Side-chain replacements in a minibinder against a phosphoribosyltransferase domain-containing protein

The target is a phosphoribosyltransferase domain-containing protein from Actinomycetota.

Target sequence: MMRALGSLSELIFPVRCLGCSVLGIEICSSCRTLWSRHIYRTESSFDGRKFPIYSSVKYSAVASKVIMKSKEDALSIADNLIISSLDHALTYFQKEIGSGFLVPIPSRMSASRKRGRKYINRMVEGLGITPLDVLSHSRAVRDQSTLHAADRIKNLDGALFVNPQTQKIFSKSDPAISVIIIDDLVTTGATLSEAARALHAGGFHVLGSVTACLAKPVR

Starting binder sequence: MSLRELMRRLARETLARVRHLDPYQRRIRTLLGVYESLQERGIDGVDPDLLVEVVREVMAAAA

Here is the predicted structure of the unmutated complex.
Amino acid sequence: MMRALGSLSELIFPVRCLGCSVLGIEICSSCRTLWSRHIYRTESSFDGRKFPIYSSVKYSAVASKVIMKSKEDALSIADNLIISSLDHALTYFQKEIGSGFLVPIPSRMSASRKRGRKYINRMVEGLGITPLDVLSHSRAVRDQSTLHAADRIKNLDGALFVNPQTQKIFSKSDPAISVIIIDDLVTTGATLSEAARALHAGGFHVLGSVTACLAKPVR
Amino acid sequence: MSLRELMRRLARETLARVRHLDPYQRRIRTLLGVYESLQERGIDGVDPDLLVEVVREVMAAAA
């Protein structure tokens, strides 16, 4: 016996709209308008030092689903939307601020899905650029039983740091390596500020950040 | 093969892929590529000064 009507439709029309699940197209015109690329120029700071944040797409219900499907399922159309949005914002950033190596925000060590652990790296690779993957969550080193007590306390604070080995290799550059922090979504900017602090402490010159999406917090 | 000779080989392979870039980008990308290749092979605790020295030598030889 044939499966339910929805299953039959998938056999005939194997694609569904990423935003609203309507059959027959990977993203319909209505959902596409909610993924409208612009350039949003905001800023954040660490230790009194300001840095720019360039973003392309305003966060919406469609943007939420695009991010979820890319992050959790590595769905090609979702990946491509995020990569295109990053490329758009990065192009303006490089023209207006400067060029640098792309540093992805790391996934948390305890994430239940392995694919999510390297999500932002995959986005940067989708730009045709090798990421400068030098940031870790403090908890990413928890598996190494040689951590000192002070480092374990930092892990509990959700801190980011430059990997000690990579710091030794790259922080000796003269001039300091210019970097751009890459993430999928900015809200308060707290993660980007912590990343900027860690990179600055690690001897890198932080130009700013580029994200695919911008969410403005409710006042 | 010695670690130094492995590093030279990896540096030459990486440099060939990034030869079109300016000298600064080439050096940093070659360092990154060798480091990542060593990590993929499970080789940890690499002396940073040795890696930098090897990459400098390979780039000078290719100039």

All structures and binding outcomes described here are computed predictions, not measurements.

(1) The predicted binding verdict for p.Ile28Thr/p.Leu32Arg is a decline from the starting design, which serves as the parent sequence until a variant improves on it. In helix 2 of the binder, Ile28 lies against target Phe101, Phe170 and Ile177, and Leu32 against target Leu132 and Phe170. The variant cannot be placed reliably on the target. A small polar side chain and a charged one probably suit this hydrophobic surface poorly, although their effects cannot be separated.

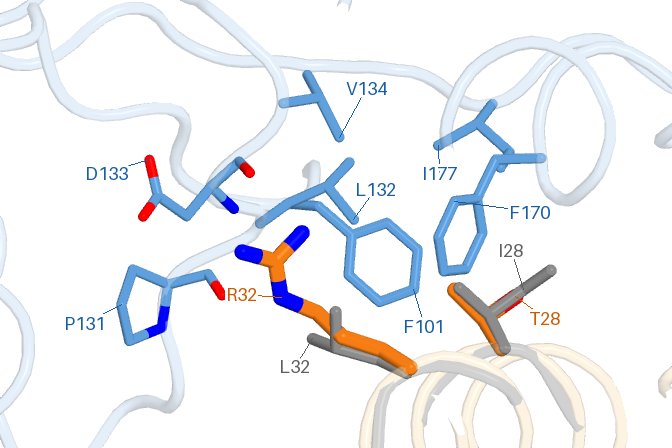
Binder p.Ile28Thr/p.Leu32Arg laid onto the parent pose, with old side chains gray, new ones orange and target residues, including Phe101, Leu132 and Phe170, blue. These views use one predicted model apiece and draw its polar contacts as dashes; a bond that most other predictions lack is treated as absent in the text.

(2) With p.Leu31Tyr/p.Tyr35Leu in place, the binder is predicted to underperform the parent sequence. On binder helix 2, Leu31 originally meets target Ile169 and Phe170, while Tyr35 meets target Gln165 and Ile169. Exchanging them leaves no dependable binding pose. Since composition is unchanged, the placement of the aliphatic and aromatic side chains appears to matter.

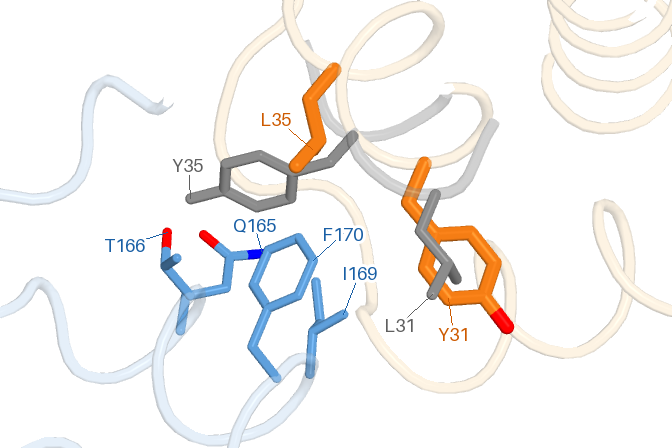
Binder p.Leu31Tyr/p.Tyr35Leu beside target Gln165, Ile169 and Phe170.

(3) The p.Tyr24Arg variant is expected to engage the target more strongly than the parent sequence does. Binder Tyr24, in helix 2, rests on target Phe101, whereas the arginine hydrogen-bonds to target Ser173 and the backbone of Pro175, and also lies against that proline. These polar interactions from a long hydrogen-bond donor apparently outweigh the losses elsewhere: binder Arg29 leaves target Thr130, and binder Asp49 loses its salt bridge to target Lys172. The replacement is carried forward.

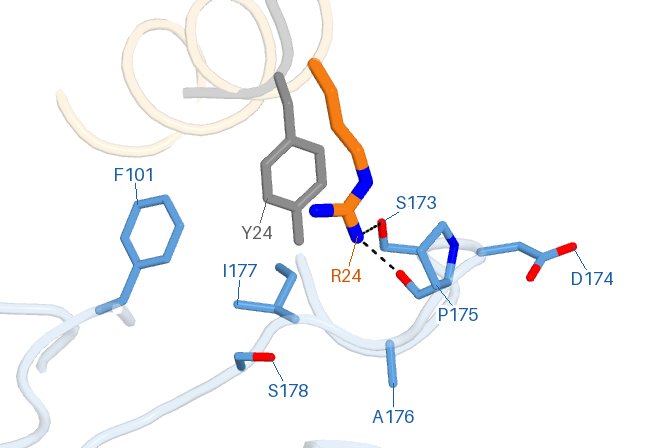
Binder p.Tyr24Arg with target Phe101, Ser173, Asp174 and Pro175.

(4) Predicted affinity after p.Tyr35Asn is reduced. The binder's tyrosine spans target Gln165, Thr166 and Ile169, but asparagine reaches only Ile169, and binder Leu32 also loses touch with target Thr130. The salt bridge from binder Asp49 to target Lys172 returns without making up the deficit. A short polar side chain probably covers too little of this target helix, and Tyr35 stays.

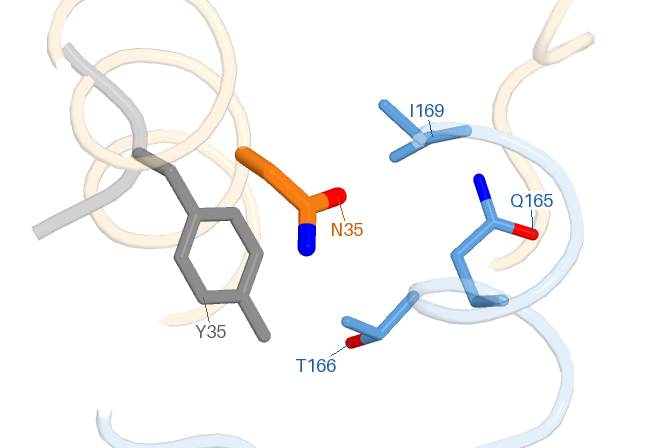
Binder p.Tyr35Asn beside target Gln165, Thr166 and Ile169.

(5) For p.Arg29Asp/p.Leu32Val, the computed verdict is weaker binding. In binder helix 2, position 29 keeps its contact with target Phe101, while Val32 retains target Leu132 and Phe170 but not Thr130. Binder Tyr35 gains a hydrogen bond to target Thr166 and contact with Phe170, but binder Arg24 loses its bond to the target Pro175 backbone. Either a carboxylate beside an aromatic ring or the shorter reach of valine could be responsible, and neither replacement is kept.

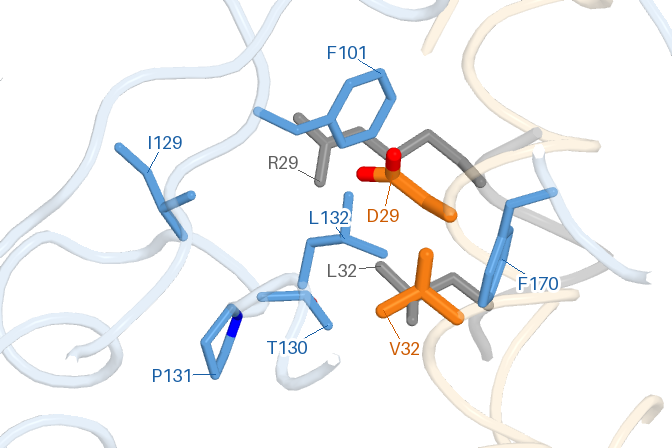
Binder p.Arg29Asp/p.Leu32Val with target Phe101, Thr130, Leu132 and Phe170.

(6) With p.Leu32Ile/p.Gly45Glu in place, the binder roughly matches the parent sequence in predicted binding. Binder Ile32 preserves the contacts with target Thr130, Leu132 and Phe170 and adds Phe101. Binder loop position 45 only grazes target Gln165 as either glycine or glutamate. Position 32 thus seems to tolerate another aliphatic side chain of the same size, but the parent sequence is retained.

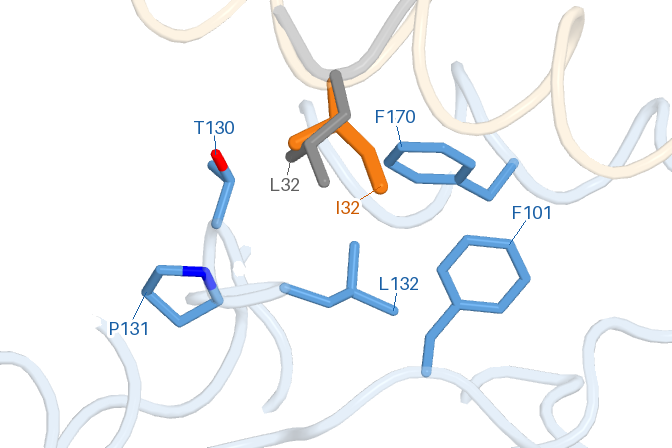
Binder p.Leu32Ile with target Phe101, Thr130, Leu132 and Phe170.

(7) The p.Leu32Asn variant is predicted to engage the target far less strongly than the parent sequence does. Binder Leu32 sits against target Thr130, Leu132 and Phe170, and with asparagine there no credible pose emerges. The two side chains are broadly similar in shape, so the likely cost is burying a polar amide against a largely nonpolar surface. Leu32 stays.

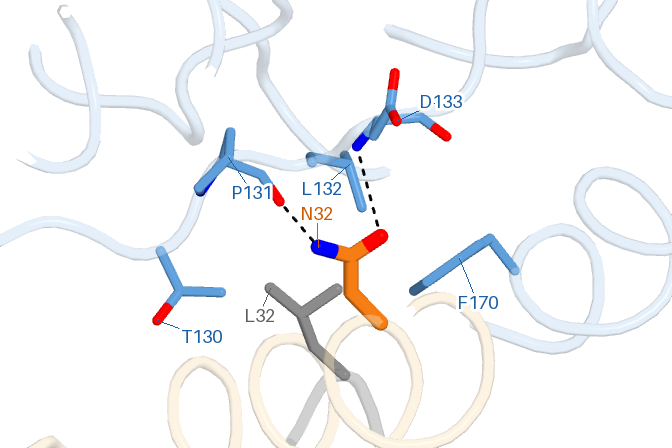
Binder p.Leu32Asn near target Thr130, Leu132 and Phe170.

(8) Modelled affinity after p.Tyr35Ile/p.Gly45Leu is reduced. Binder Ile35 holds target Gln165 and Ile169 but loses Thr166. The pose shifts, and binder Leu45 meets target Arg142, whereas the glycine only skirts target Gln165. Binder Arg24 and Leu32 no longer rest on target Pro175 and Thr130, respectively. Loss of the ring or a competing loop contact may unsettle the interface, and both replacements are discarded.

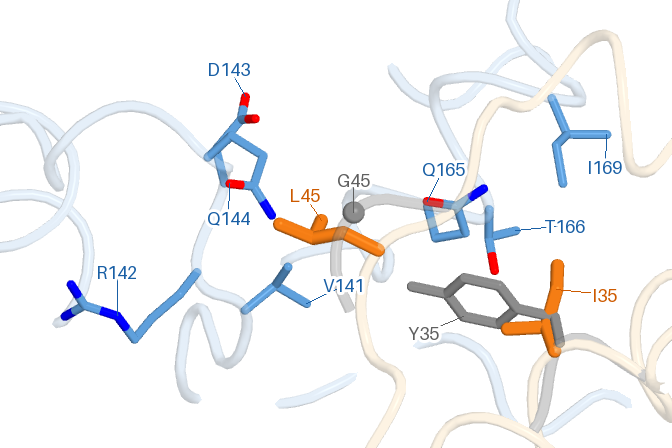
Binder p.Tyr35Ile/p.Gly45Leu, with the old binder laid onto the new pose, near target Arg142, Gln165 and Ile169.

(9) The predicted verdict for p.Arg29Leu is improved binding. Binder Arg29 touches only target Phe101, while leucine also covers Thr130, which binder Leu32 relinquishes. Nearby, binder Arg24 leaves target Pro175 and joins Arg27 in forming salt bridges to target Asp174, which binder Ile28 now contacts too. A nonpolar side chain plausibly fits better beside target Phe101 and lets helix 2 settle toward the aspartate. Leu29 enters the parent sequence.

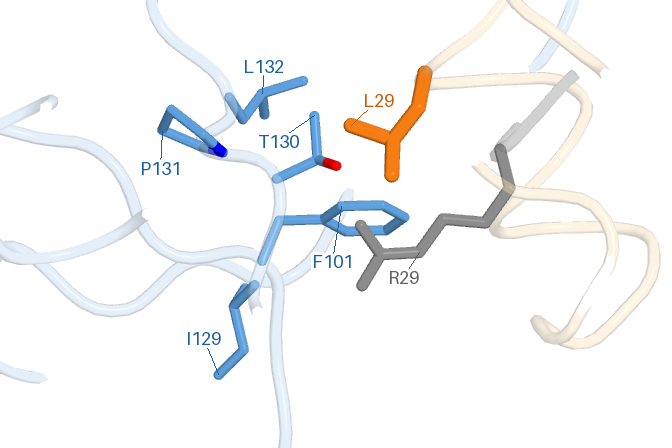
Binder p.Arg29Leu with target Phe101, Thr130 and Leu132.

(10) With p.Ile28Gln in place, the binder is expected to fall far short of the parent sequence. Binder Ile28 nestles among target Phe101, Phe170, Asp174 and Ile177, and the glutamine variant has no well-defined placement. This isolated replacement suggests that the site needs a hydrophobic occupant, consistent with the earlier variant containing Thr28. Ile28 is retained.

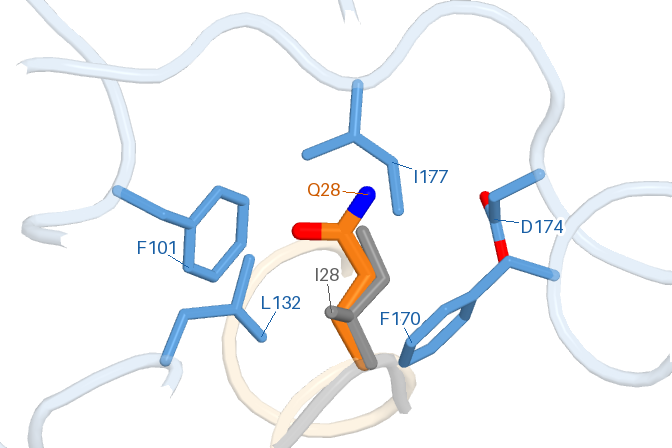
Binder p.Ile28Gln laid onto the parent pose, with target Phe101, Phe170, Asp174 and Ile177.

(11) The p.Arg27His variant is computed to engage the target less strongly than the parent sequence does. Binder Arg27, in helix 2, pairs with target Asp174, whereas the shorter, mostly neutral histidine finds no lasting partner. Binder Arg24 and Ile28 also lose target Asp174, with Arg24 returning to target Pro175, and binder Leu32 trades target Val134 for Phe170. Arg27 appears to support the whole arrangement around the aspartate and is kept.

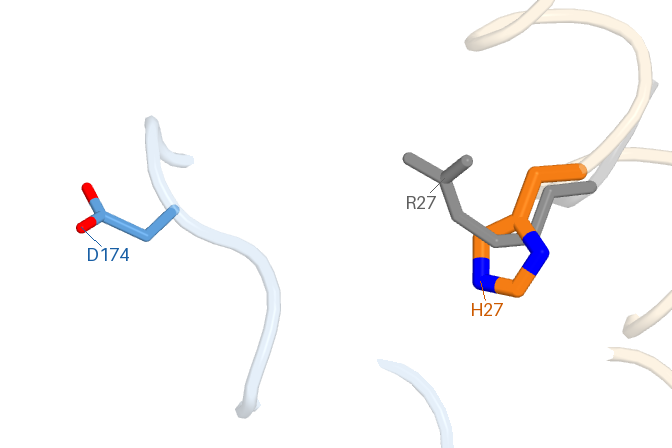
Binder p.Arg27His beside target Asp174.

(12) Predicted affinity after p.Val18Leu/p.Gln25Glu is improved. Binder loop position 18 only brushes target Thr130 before and after, and position 25, in helix 2, stays against target Phe101. Elsewhere, binder Leu29 gains target Leu132, while the backbone of binder Val46 loses a hydrogen bond to target Gln165. These contacts do not clearly explain the gain or assign it to either replacement. Both are carried forward.

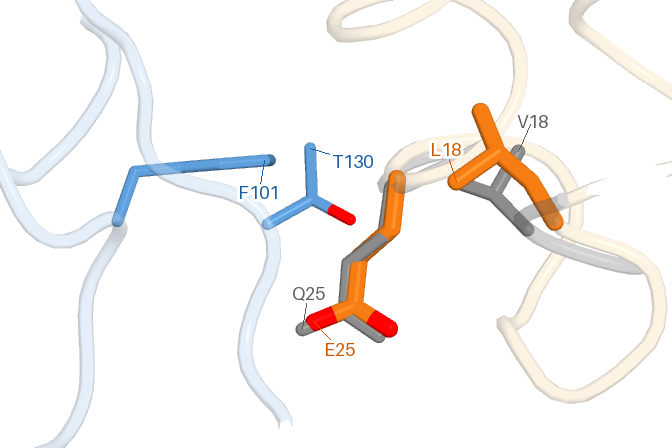
Binder p.Val18Leu/p.Gln25Glu with target Phe101 and Thr130.

(13) For p.Tyr35Phe/p.Val52Ile, the modelled verdict is stronger binding. Binder Phe35 keeps target Gln165 and Ile169 and adds Asn163, so the tyrosine hydroxyl seems dispensable. In binder helix 3, Val52 meets only target Ser173, while the larger isoleucine also reaches Lys172. Broader packing at either site could account for the gain, and both replacements join the parent sequence.

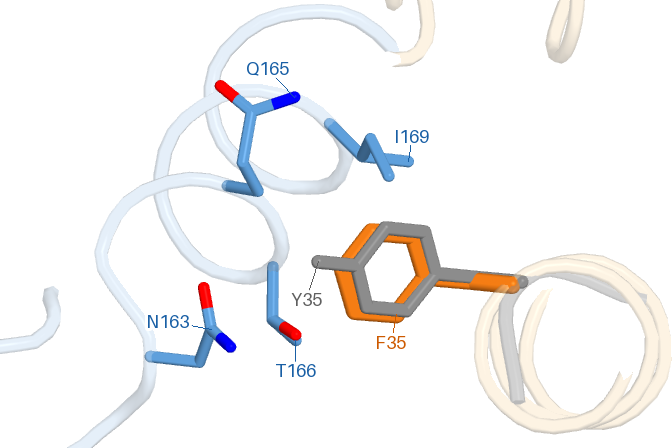
Binder p.Tyr35Phe with target Asn163, Gln165 and Ile169.

(14) With p.Asp44His/p.Gly45Glu in place, the binder is predicted to underperform the parent sequence. In the binder loop, Asp44 has no stable target contact, and His44 only grazes target Gln165, as does either residue at position 45. Farther away, binder Arg24, Arg27 and Ile28 all lose target Asp174, and Arg24 turns to target Ser173 and Pro175. The lost salt bridges may underlie the decline, but the local contacts do not explain how the loop affects them. Neither replacement is kept.

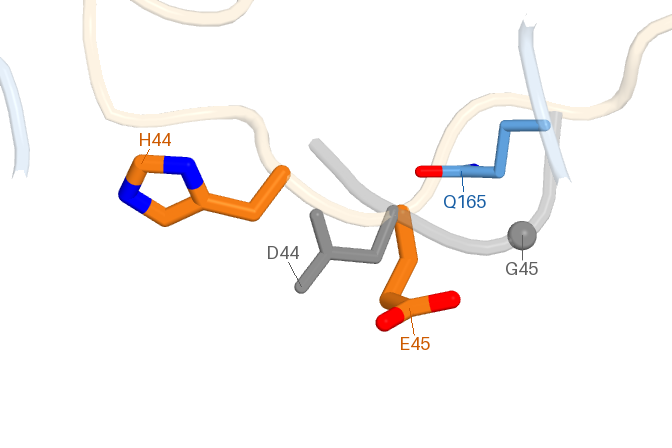
Binder p.Asp44His/p.Gly45Glu near target Gln165.

(15) The p.Leu31Thr variant is expected to engage the target far less strongly than the parent sequence does. Binder Leu31 bridges target Ile169 and Phe170, whereas threonine reaches only Phe170. Binder Arg24, Arg27 and Ile28 again lose target Asp174, while Arg24 gains target Pro175 and binder Leu32 gains target Phe170. The smaller, more polar side chain probably underfills the hydrophobic center and alters how helix 2 sits. Leu31 stays.

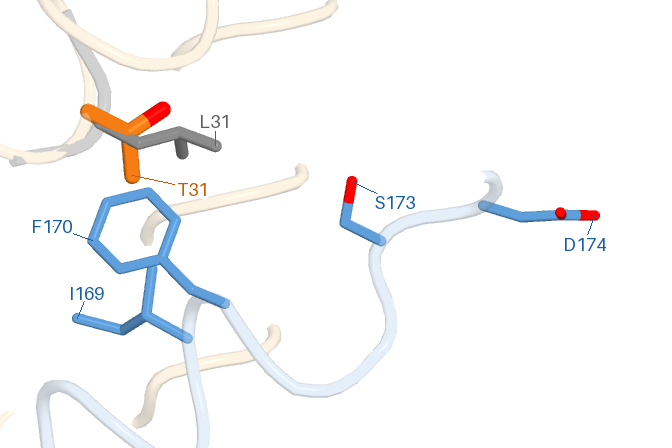
Binder p.Leu31Thr with target Ile169, Phe170 and Asp174.

The best design overall is variant 13, which carries p.Val18Leu/p.Tyr24Arg/p.Gln25Glu/p.Arg29Leu/p.Tyr35Phe/p.Val52Ile. Its interface is modelled with confidence, and its predicted binding is far better than that of the starting design.

Final binder sequence: MSLRELMRRLARETLARLRHLDPRERRILTLLGVFESLQERGIDGVDPDLLIEVVREVMAAAA

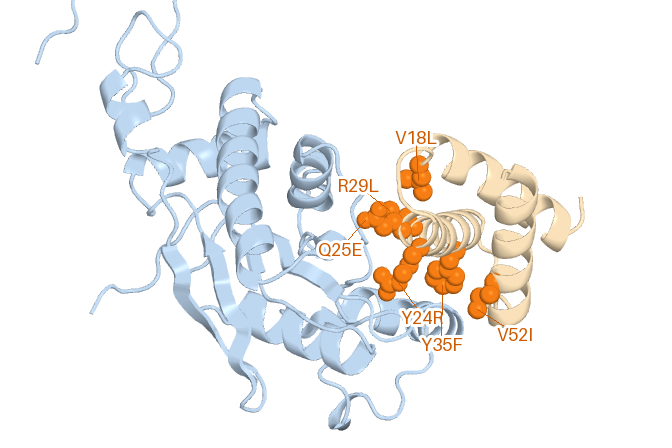
The whole final complex, with the target pale blue, the binder pale orange and side chains that differ from the start shown as orange spheres.

The predictions favor a binder whose helix 2 presents a hydrophobic face to target Phe101, Leu132, Ile169, Phe170 and Ile177. Binder Ile28, Leu31 and Leu32 form its center, with isoleucine apparently tolerated at position 32, and leucine is preferred to arginine at position 29. An aromatic ring at binder position 35 suits target Gln165 and Ile169. At the edge of this face, long cationic side chains are favored at binder positions 24 and 27, where arginines pair with target Asp174.

Binder helix 3 adds support through Pro48, Leu51 and Ile52 along the target helix from Lys168 to Ser173, and through a salt bridge from Asp49 to target Lys172. Binder Leu18 with Glu25, and Phe35 with Ile52, are supported only as pairs.

The predictions most strongly disfavor polar side chains at binder positions 28, 31 and 32. They also argue against giving up the ring at position 35 or the arginine at position 27, and no variant altering loop position 44 or 45 brings a gain. New contacts elsewhere appear to be a poor trade for the hydrophobic center or the salt bridges beside it.